A methionine on a helix of human growth/differentiation factor 5 marks one end of a largely hydrophobic site, which continues along that helix and into a neighboring loop. A 66-residue minibinder covers the site mainly with its first and third helices. All structures and substitution effects here come from computational prediction rather than measurement.

Target sequence: APLATRQGKRPSKNLKARCSRKALHVNFKDMGWDDWIIAPLEYEAFHCEGLCEFPLRSHLEPTNHAVIQTLMNSMDPESTPPTCCVPTRLSPISILFIDSANNVVYKQYEDMVVESCGCR

Starting binder: HLHLSDEAEQIIVEQNSEILAYIESGQFDDALRAIDALENEKRIPKEIRKFIARKRRELLEEYKAQ

Folding the sequences together gives this model.
Amino acid sequence: APLATRQGKRPSKNLKARCSRKALHVNFKDMGWDDWIIAPLEYEAFHCEGLCEFPLRSHLEPTNHAVIQTLMNSMDPESTPPTCCVPTRLSPISILFIDSANNVVYKQYEDMVVESCGCR
Amino acid sequence: HLHLSDEAEQIIVEQNSEILAYIESGQFDDALRAIDALENEKRIPKEIRKFIARKRRELLEEYKAQ
Repeated sequence: APLATRQGKRPSKNLKARCSRKALHVNFKDMGWDDWIIAPLEYEAFHCEGLCEFPLRSHLEPTNHAVIQTLMNSMDPESTPPTCCVPTRLSPISILFIDSANNVVYKQYEDMVVESCGCR
Repeated sequence: HLHLSDEAEQIIVEQNSEILAYIESGQFDDALRAIDALENEKRIPKEIRKFIARKRRELLEEYKAQ
């Protein structure tokens, strides 16, 4: 095969956006859980997605380990994996639901909403 | 392939937040001086410090364009 054929251009430099928080709407009715979840039936959970490339910007709050790993990956992807775009801070929600014993329960569930994302 | 001593890793980590803080706050002259110092840091292997310096200058230019 020719080296630089008809489409030989590399992809644009920003094929994927950098690590950031993105909308993720959760609808418990769409999941089929509305027969036991009373409230809320939906909420914004968010999720993290995007590239972790050197240099990692300060808002990503990388650990020192993540800085080094990301540097090594950016210089030699075959030898070192990239760091991952993951939640760095989360917050709870409270859910009113019917449990397996048919009791109405109001309970706070930790780590249900992504507040910030970073590379770890 | 790429190998970093503990000493080189420490230098990279110690300077990382300073250089990024200069860039993100718009202190571009200070950022350039810090990048030049890192590029001349002989305790970091030459290929690695050149890569770091290039990437930090690229980020600096991105911020200047905002």

Substitutions are always in the binder. Each variant is built from, and compared with, the reference: the best design so far, initially the starting binder.

## Positions 9, 16 and 51

What does Glu9Gln/Asn16His/Phe51Tyr do? Predicted affinity increases, and this variant becomes the reference. Asn16 touches only target Val67, whereas His16 also reaches Pro55 and Leu56, hydrogen bonding to the latter's backbone. Tyr51 keeps the phenylalanine's contacts and adds hydrogen bonds to target Ser74, while Gln9 stays against target Ile68. Both new rings plausibly help by combining packing with polar bonding, though neither is tested alone.

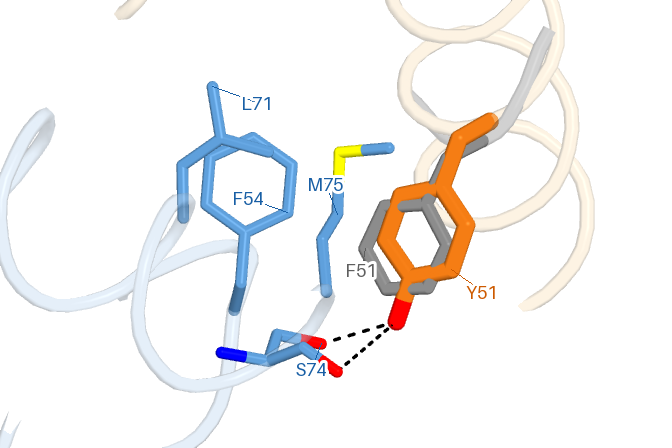
Phe51Tyr, with the old side chain gray, the new one orange, and target Phe54, Leu71, Ser74 and Met75 blue. Throughout, dashed lines are the polar contacts of just the one model drawn; the text follows the consensus of the predictions, so the two can differ.

## Positions 20 and 48

How does Leu20Ile/Ile48Val fare? It is a slightly better predicted binder, and both substitutions carry forward. Leu20 only grazes the target loop, while Ile20 rests against its Pro55 and Arg57, perhaps because its branching fits better. The smaller Val48 retains contact with target Met75.

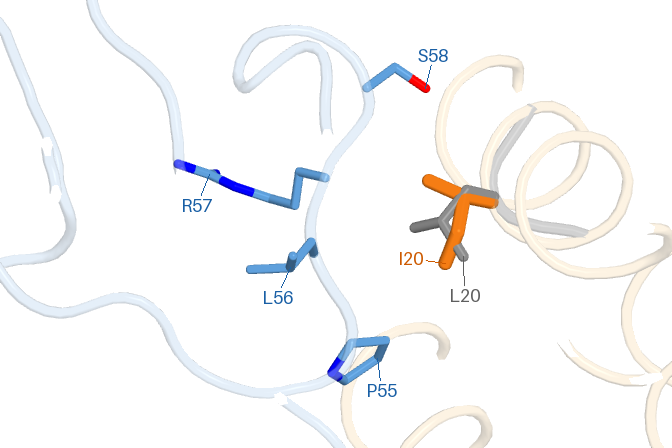
Leu20Ile beside target Pro55, Leu56, Arg57 and Ser58, with the old binder overlaid on the new pose.

## Positions 13 and 48

What follows from Val13Met/Val48Trp? Predicted affinity decreases sharply. Met13 loses the valine's contact with target Val67. Trp48 spreads from target Met75 onto Leu71 and Met72, while binder Leu2 loses target Met72 and Met75. Crowding is a plausible cause, with either larger side chain a candidate.

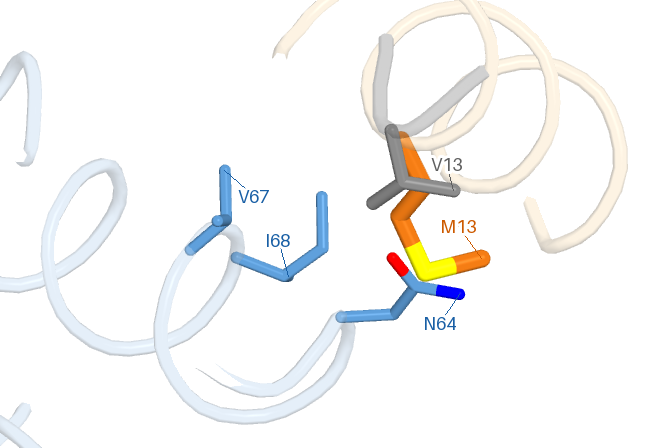
Val13Met beside target Asn64, Val67 and Ile68.

## Position 17

What is the effect of Ser17Phe? The variant underperforms in silico. Ser17 has no consistent partner, and Phe17 reaches target Pro62 and Val67. However, binder Val13 loses target Val67 and binder Leu59 loses target Arg57, suggesting that the ring displaces existing packing.

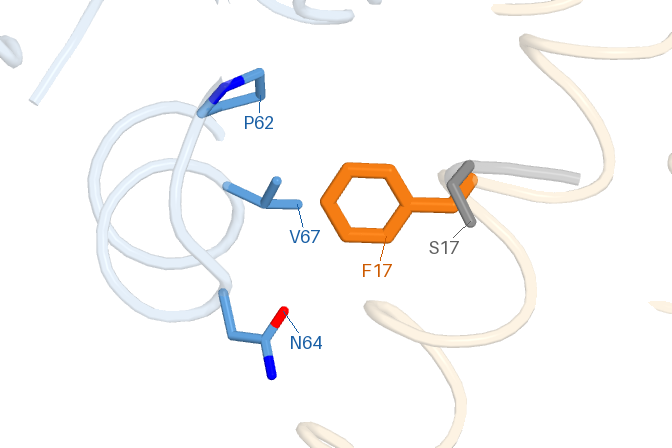
Ser17Phe beside target Pro62, Asn64 and Val67.

## Position 51

How does Tyr51Trp compare? Predicted affinity is about the same, so Tyr51 stays. Tryptophan adds contact with target Phe54 but gives up the hydrogen bonds to Ser74. The broader packing, along with new contacts elsewhere, may offset that loss.

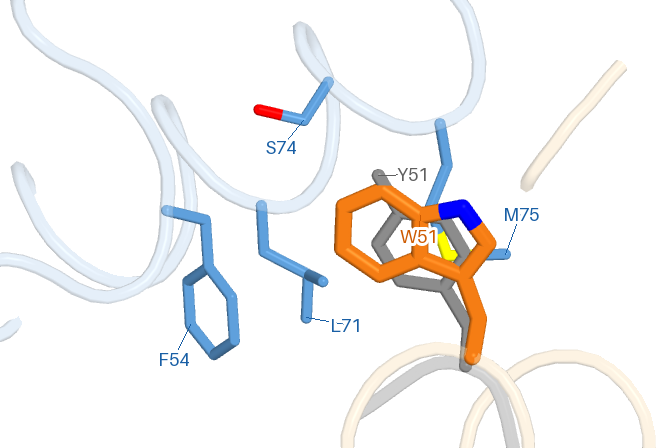
Tyr51Trp among target Phe54, Leu71, Ser74 and Met75.

## Positions 9, 48 and 51

What happens with Gln9Phe/Val48Ile/Tyr51Trp? It is a far poorer predicted binder. Its placement on the target is too uncertain for contacts to explain why. Since Ile48 and Trp51 are each tolerated in earlier designs, suspicion falls on Phe9, which replaces a glutamine lying against target Ile68, or on the combination.

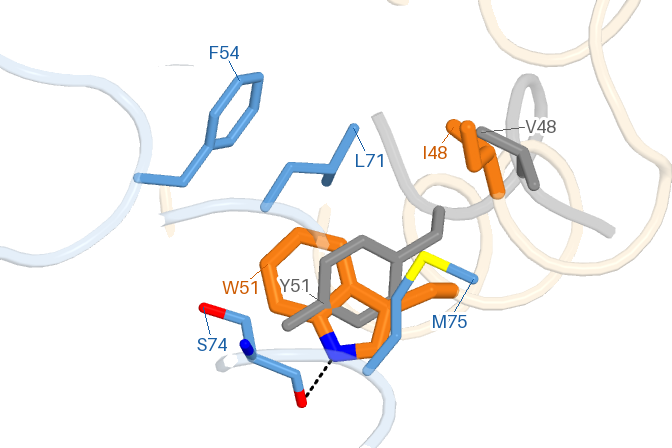
Tyr51Trp and Val48Ile with target Phe54, Leu71, Ser74 and Met75.

## Positions 9, 20 and 51

Where does Gln9Leu/Ile20Leu/Tyr51Phe lead? It underperforms badly in silico. The binder adopts another pose, with Leu9 against target Tyr106, Leu20 against target Asn102, and Phe51 against target Ile37 and Ile38. Removing polar groups, including the hydroxyl that bonds to target Ser74, may leave less to specify the original placement.

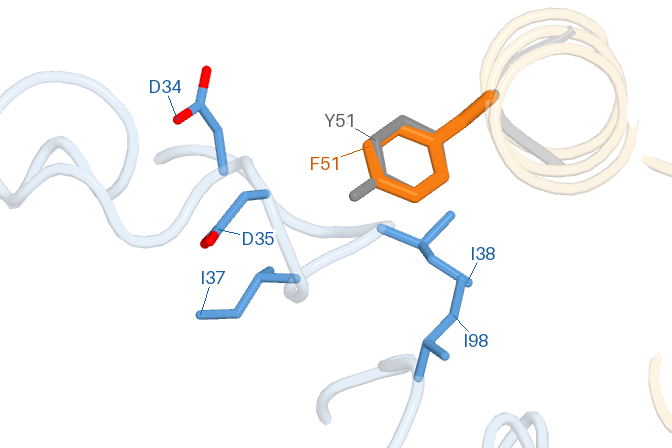
Tyr51Phe with target Asp34, Asp35, Ile37, Ile38 and Ile98, the old binder overlaid on the new pose.

## Positions 4 and 24

What does Leu4Trp/Glu24Thr change? It is predicted to destabilize the complex greatly. Trp4 lies against target Leu71 and Met72, where leucine only brushes Leu71. Thr24 loses the glutamate's hydrogen bonds to the backbone and side chain of target Ser58. Threonine is probably too short to reach, although the bulky Trp4 could also be responsible.

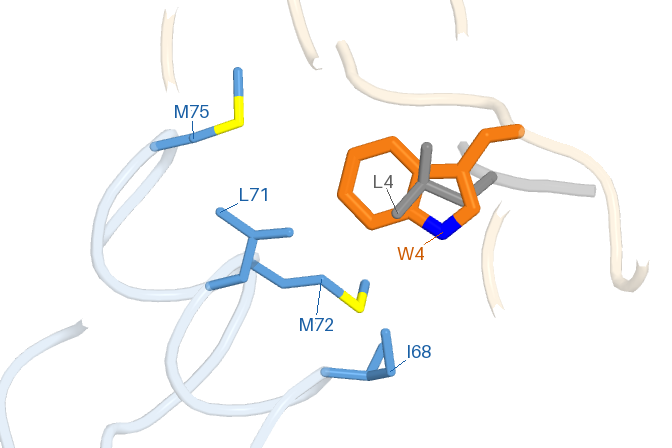
Leu4Trp near target Ile68, Leu71, Met72 and Met75.

## Position 56

What comes of Arg56Met? The variant outperforms the reference in silico and replaces it. Both side chains touch target Pro55, but uncharged methionine plausibly suits that nonpolar ring better. Binder His16 also gains contact with target Phe54, while binder Leu59 loses target Arg57.

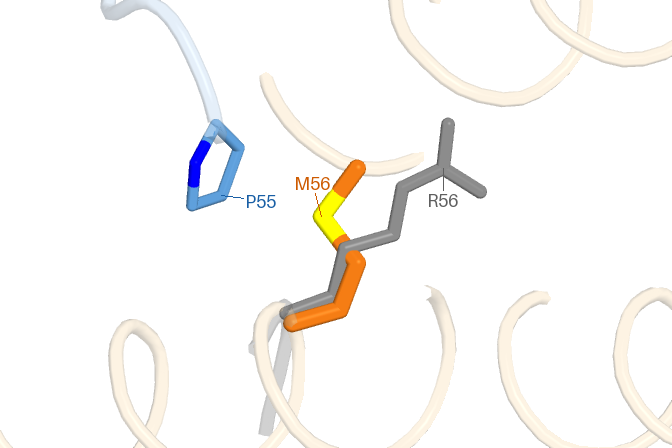
Arg56Met beside target Pro55.

## Positions 48 and 52

Does Val48Leu/Ile52Phe alter the prediction? Hardly, and the reference stands. Leu48 picks up target Leu71 alongside Met75, while Phe52 lets go of target Leu71 and keeps Phe54. Binder Tyr51 loses its bond to the target Ser74 backbone. Packing appears to be redistributed without net gain.

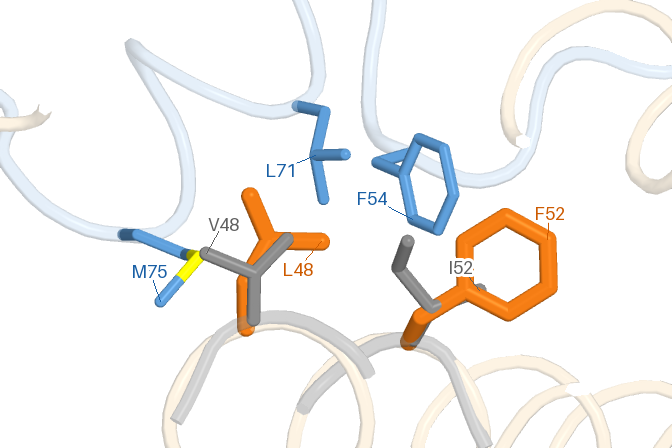
Val48Leu/Ile52Phe with target Phe54, Leu71 and Met75.

## Positions 29, 48 and 52

How does Asp29Lys/Val48Ile/Ile52Leu perform? Predicted affinity decreases slightly. Position 29 stays off the interface, Ile48 keeps target Met75, and Leu52 keeps target Phe54 and Leu71. These unchanged partners do not explain the dip, and contacts elsewhere show both gains and losses.

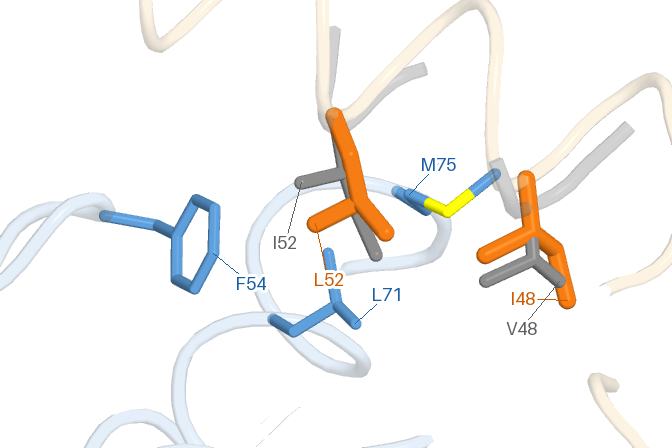
Ile52Leu and Val48Ile with target Phe54, Leu71 and Met75.

## Positions 16 and 47

What about His16Tyr/Glu47Lys? It roughly matches the reference in silico and is not kept. Tyr16 preserves the hydrogen bond to the target Leu56 backbone, though it loses the packing against that residue, suggesting that another polar ring can serve here. Position 47 touches target Met75 with either charge.

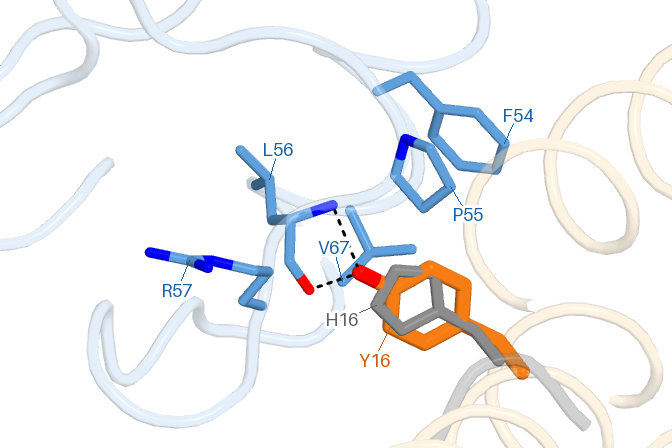
His16Tyr among target Phe54, Pro55, Leu56, Arg57 and Val67.

## Positions 20 and 47

What does Ile20Thr/Glu47Lys bring? Predicted affinity holds about level, leaving the reference in place. Thr20 largely withdraws from the target loop, where isoleucine meets Pro55, Arg57 and Ser58. Binder Glu24 gains contact with target Arg57, perhaps compensating, and Lys47 remains against target Met75.

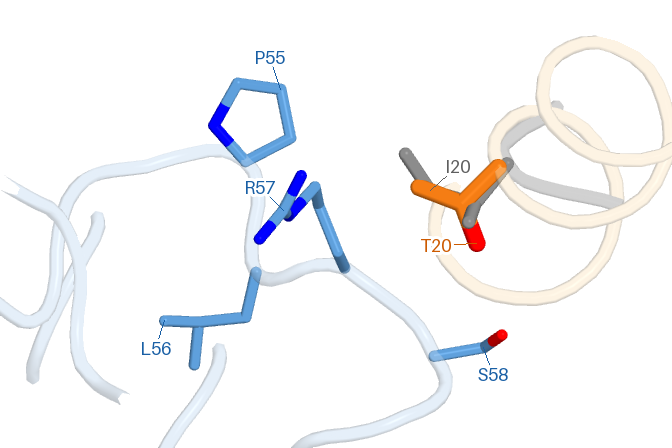
Ile20Thr beside target Pro55, Leu56, Arg57 and Ser58.

## Positions 13, 17 and 47

How does Val13Ala/Ser17Phe/Glu47Lys turn out? It is a comparable predicted binder and is not adopted. Ala13 keeps only target Asn64, Phe17 covers target Pro62, Asn64 and Val67, and Lys47 still touches target Met75. Since Ser17Phe alone is unfavorable in an earlier reference, alanine may make room for the ring one helical turn away, though the other differences prevent a firm conclusion.

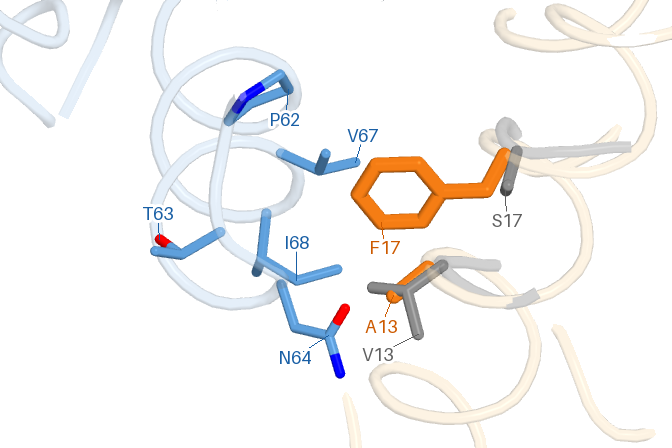
Val13Ala and Ser17Phe with target Pro62, Thr63, Asn64, Val67 and Ile68.

## Positions 16, 24 and 51

What results from His16Met/Glu24Ser/Tyr51Trp? It is predicted to destabilize the complex severely. Met16 loses the hydrogen bond to target Leu56, and Ser24 no longer reaches target Ser58. Trp51 bonds to the side chain of target Ser74 but not its backbone. The combined loss of bonds to the target backbone is a likely cause.

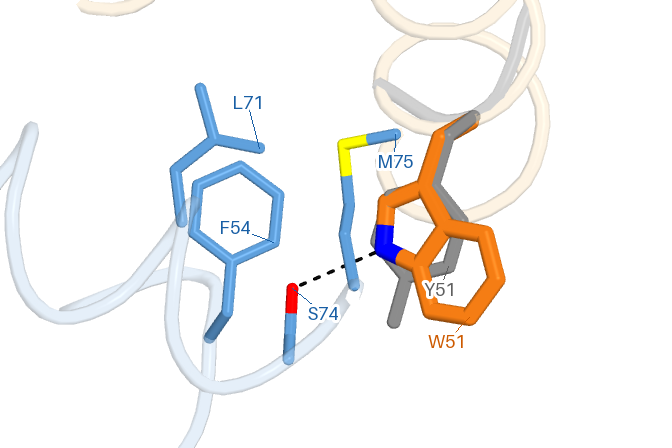
Tyr51Trp beside target Phe54, Leu71, Ser74 and Met75.

## The best design and what the target wants

The best design carries Glu9Gln/Asn16His/Leu20Ile/Ile48Val/Phe51Tyr/Arg56Met. It is a far better predicted binder than the start, with a confidently modelled interface.

Final binder: HLHLSDEAQQIIVEQHSEIIAYIESGQFDDALRAIDALENEKRIPKEVRKYIARKMRELLEEYKAQ

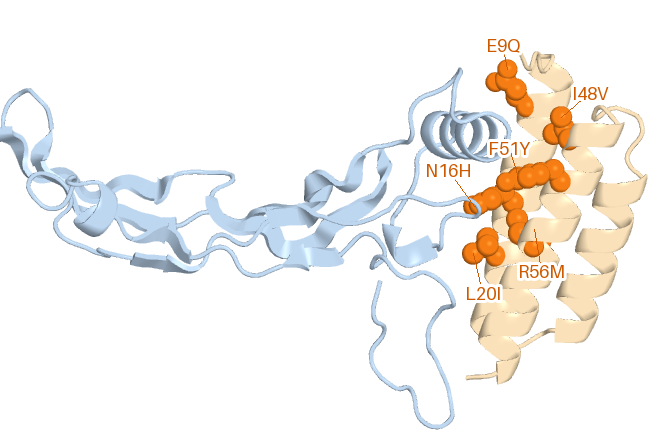
The final complex, with the target pale blue, the binder pale orange, and side chains that differ from the start as orange spheres.

The predictions favor moderately sized hydrophobic side chains framed by hydrogen bonds. Binder Ile12, Val13, Val48 and Ile52 cover the target's helix and Phe54, while binder Ile20 and Met56 meet target Pro55. Methionine at 56 is the only gain traced to a single substitution.

For hydrogen bonding, the predictions favor a polar ring at 16 for the target Leu56 backbone, glutamate at 24 for target Ser58, and tyrosine at 51 for target Ser74, although tryptophan there does about as well. Binder positions 20, 47 and 52 appear more forgiving.

They disfavor phenylalanine at 17 while Val13 remains. They also argue against shortening residue 24, making residue 9 hydrophobic, or adding much bulk at 4, 13 or 48, though each of these warnings rests on variants with several substitutions.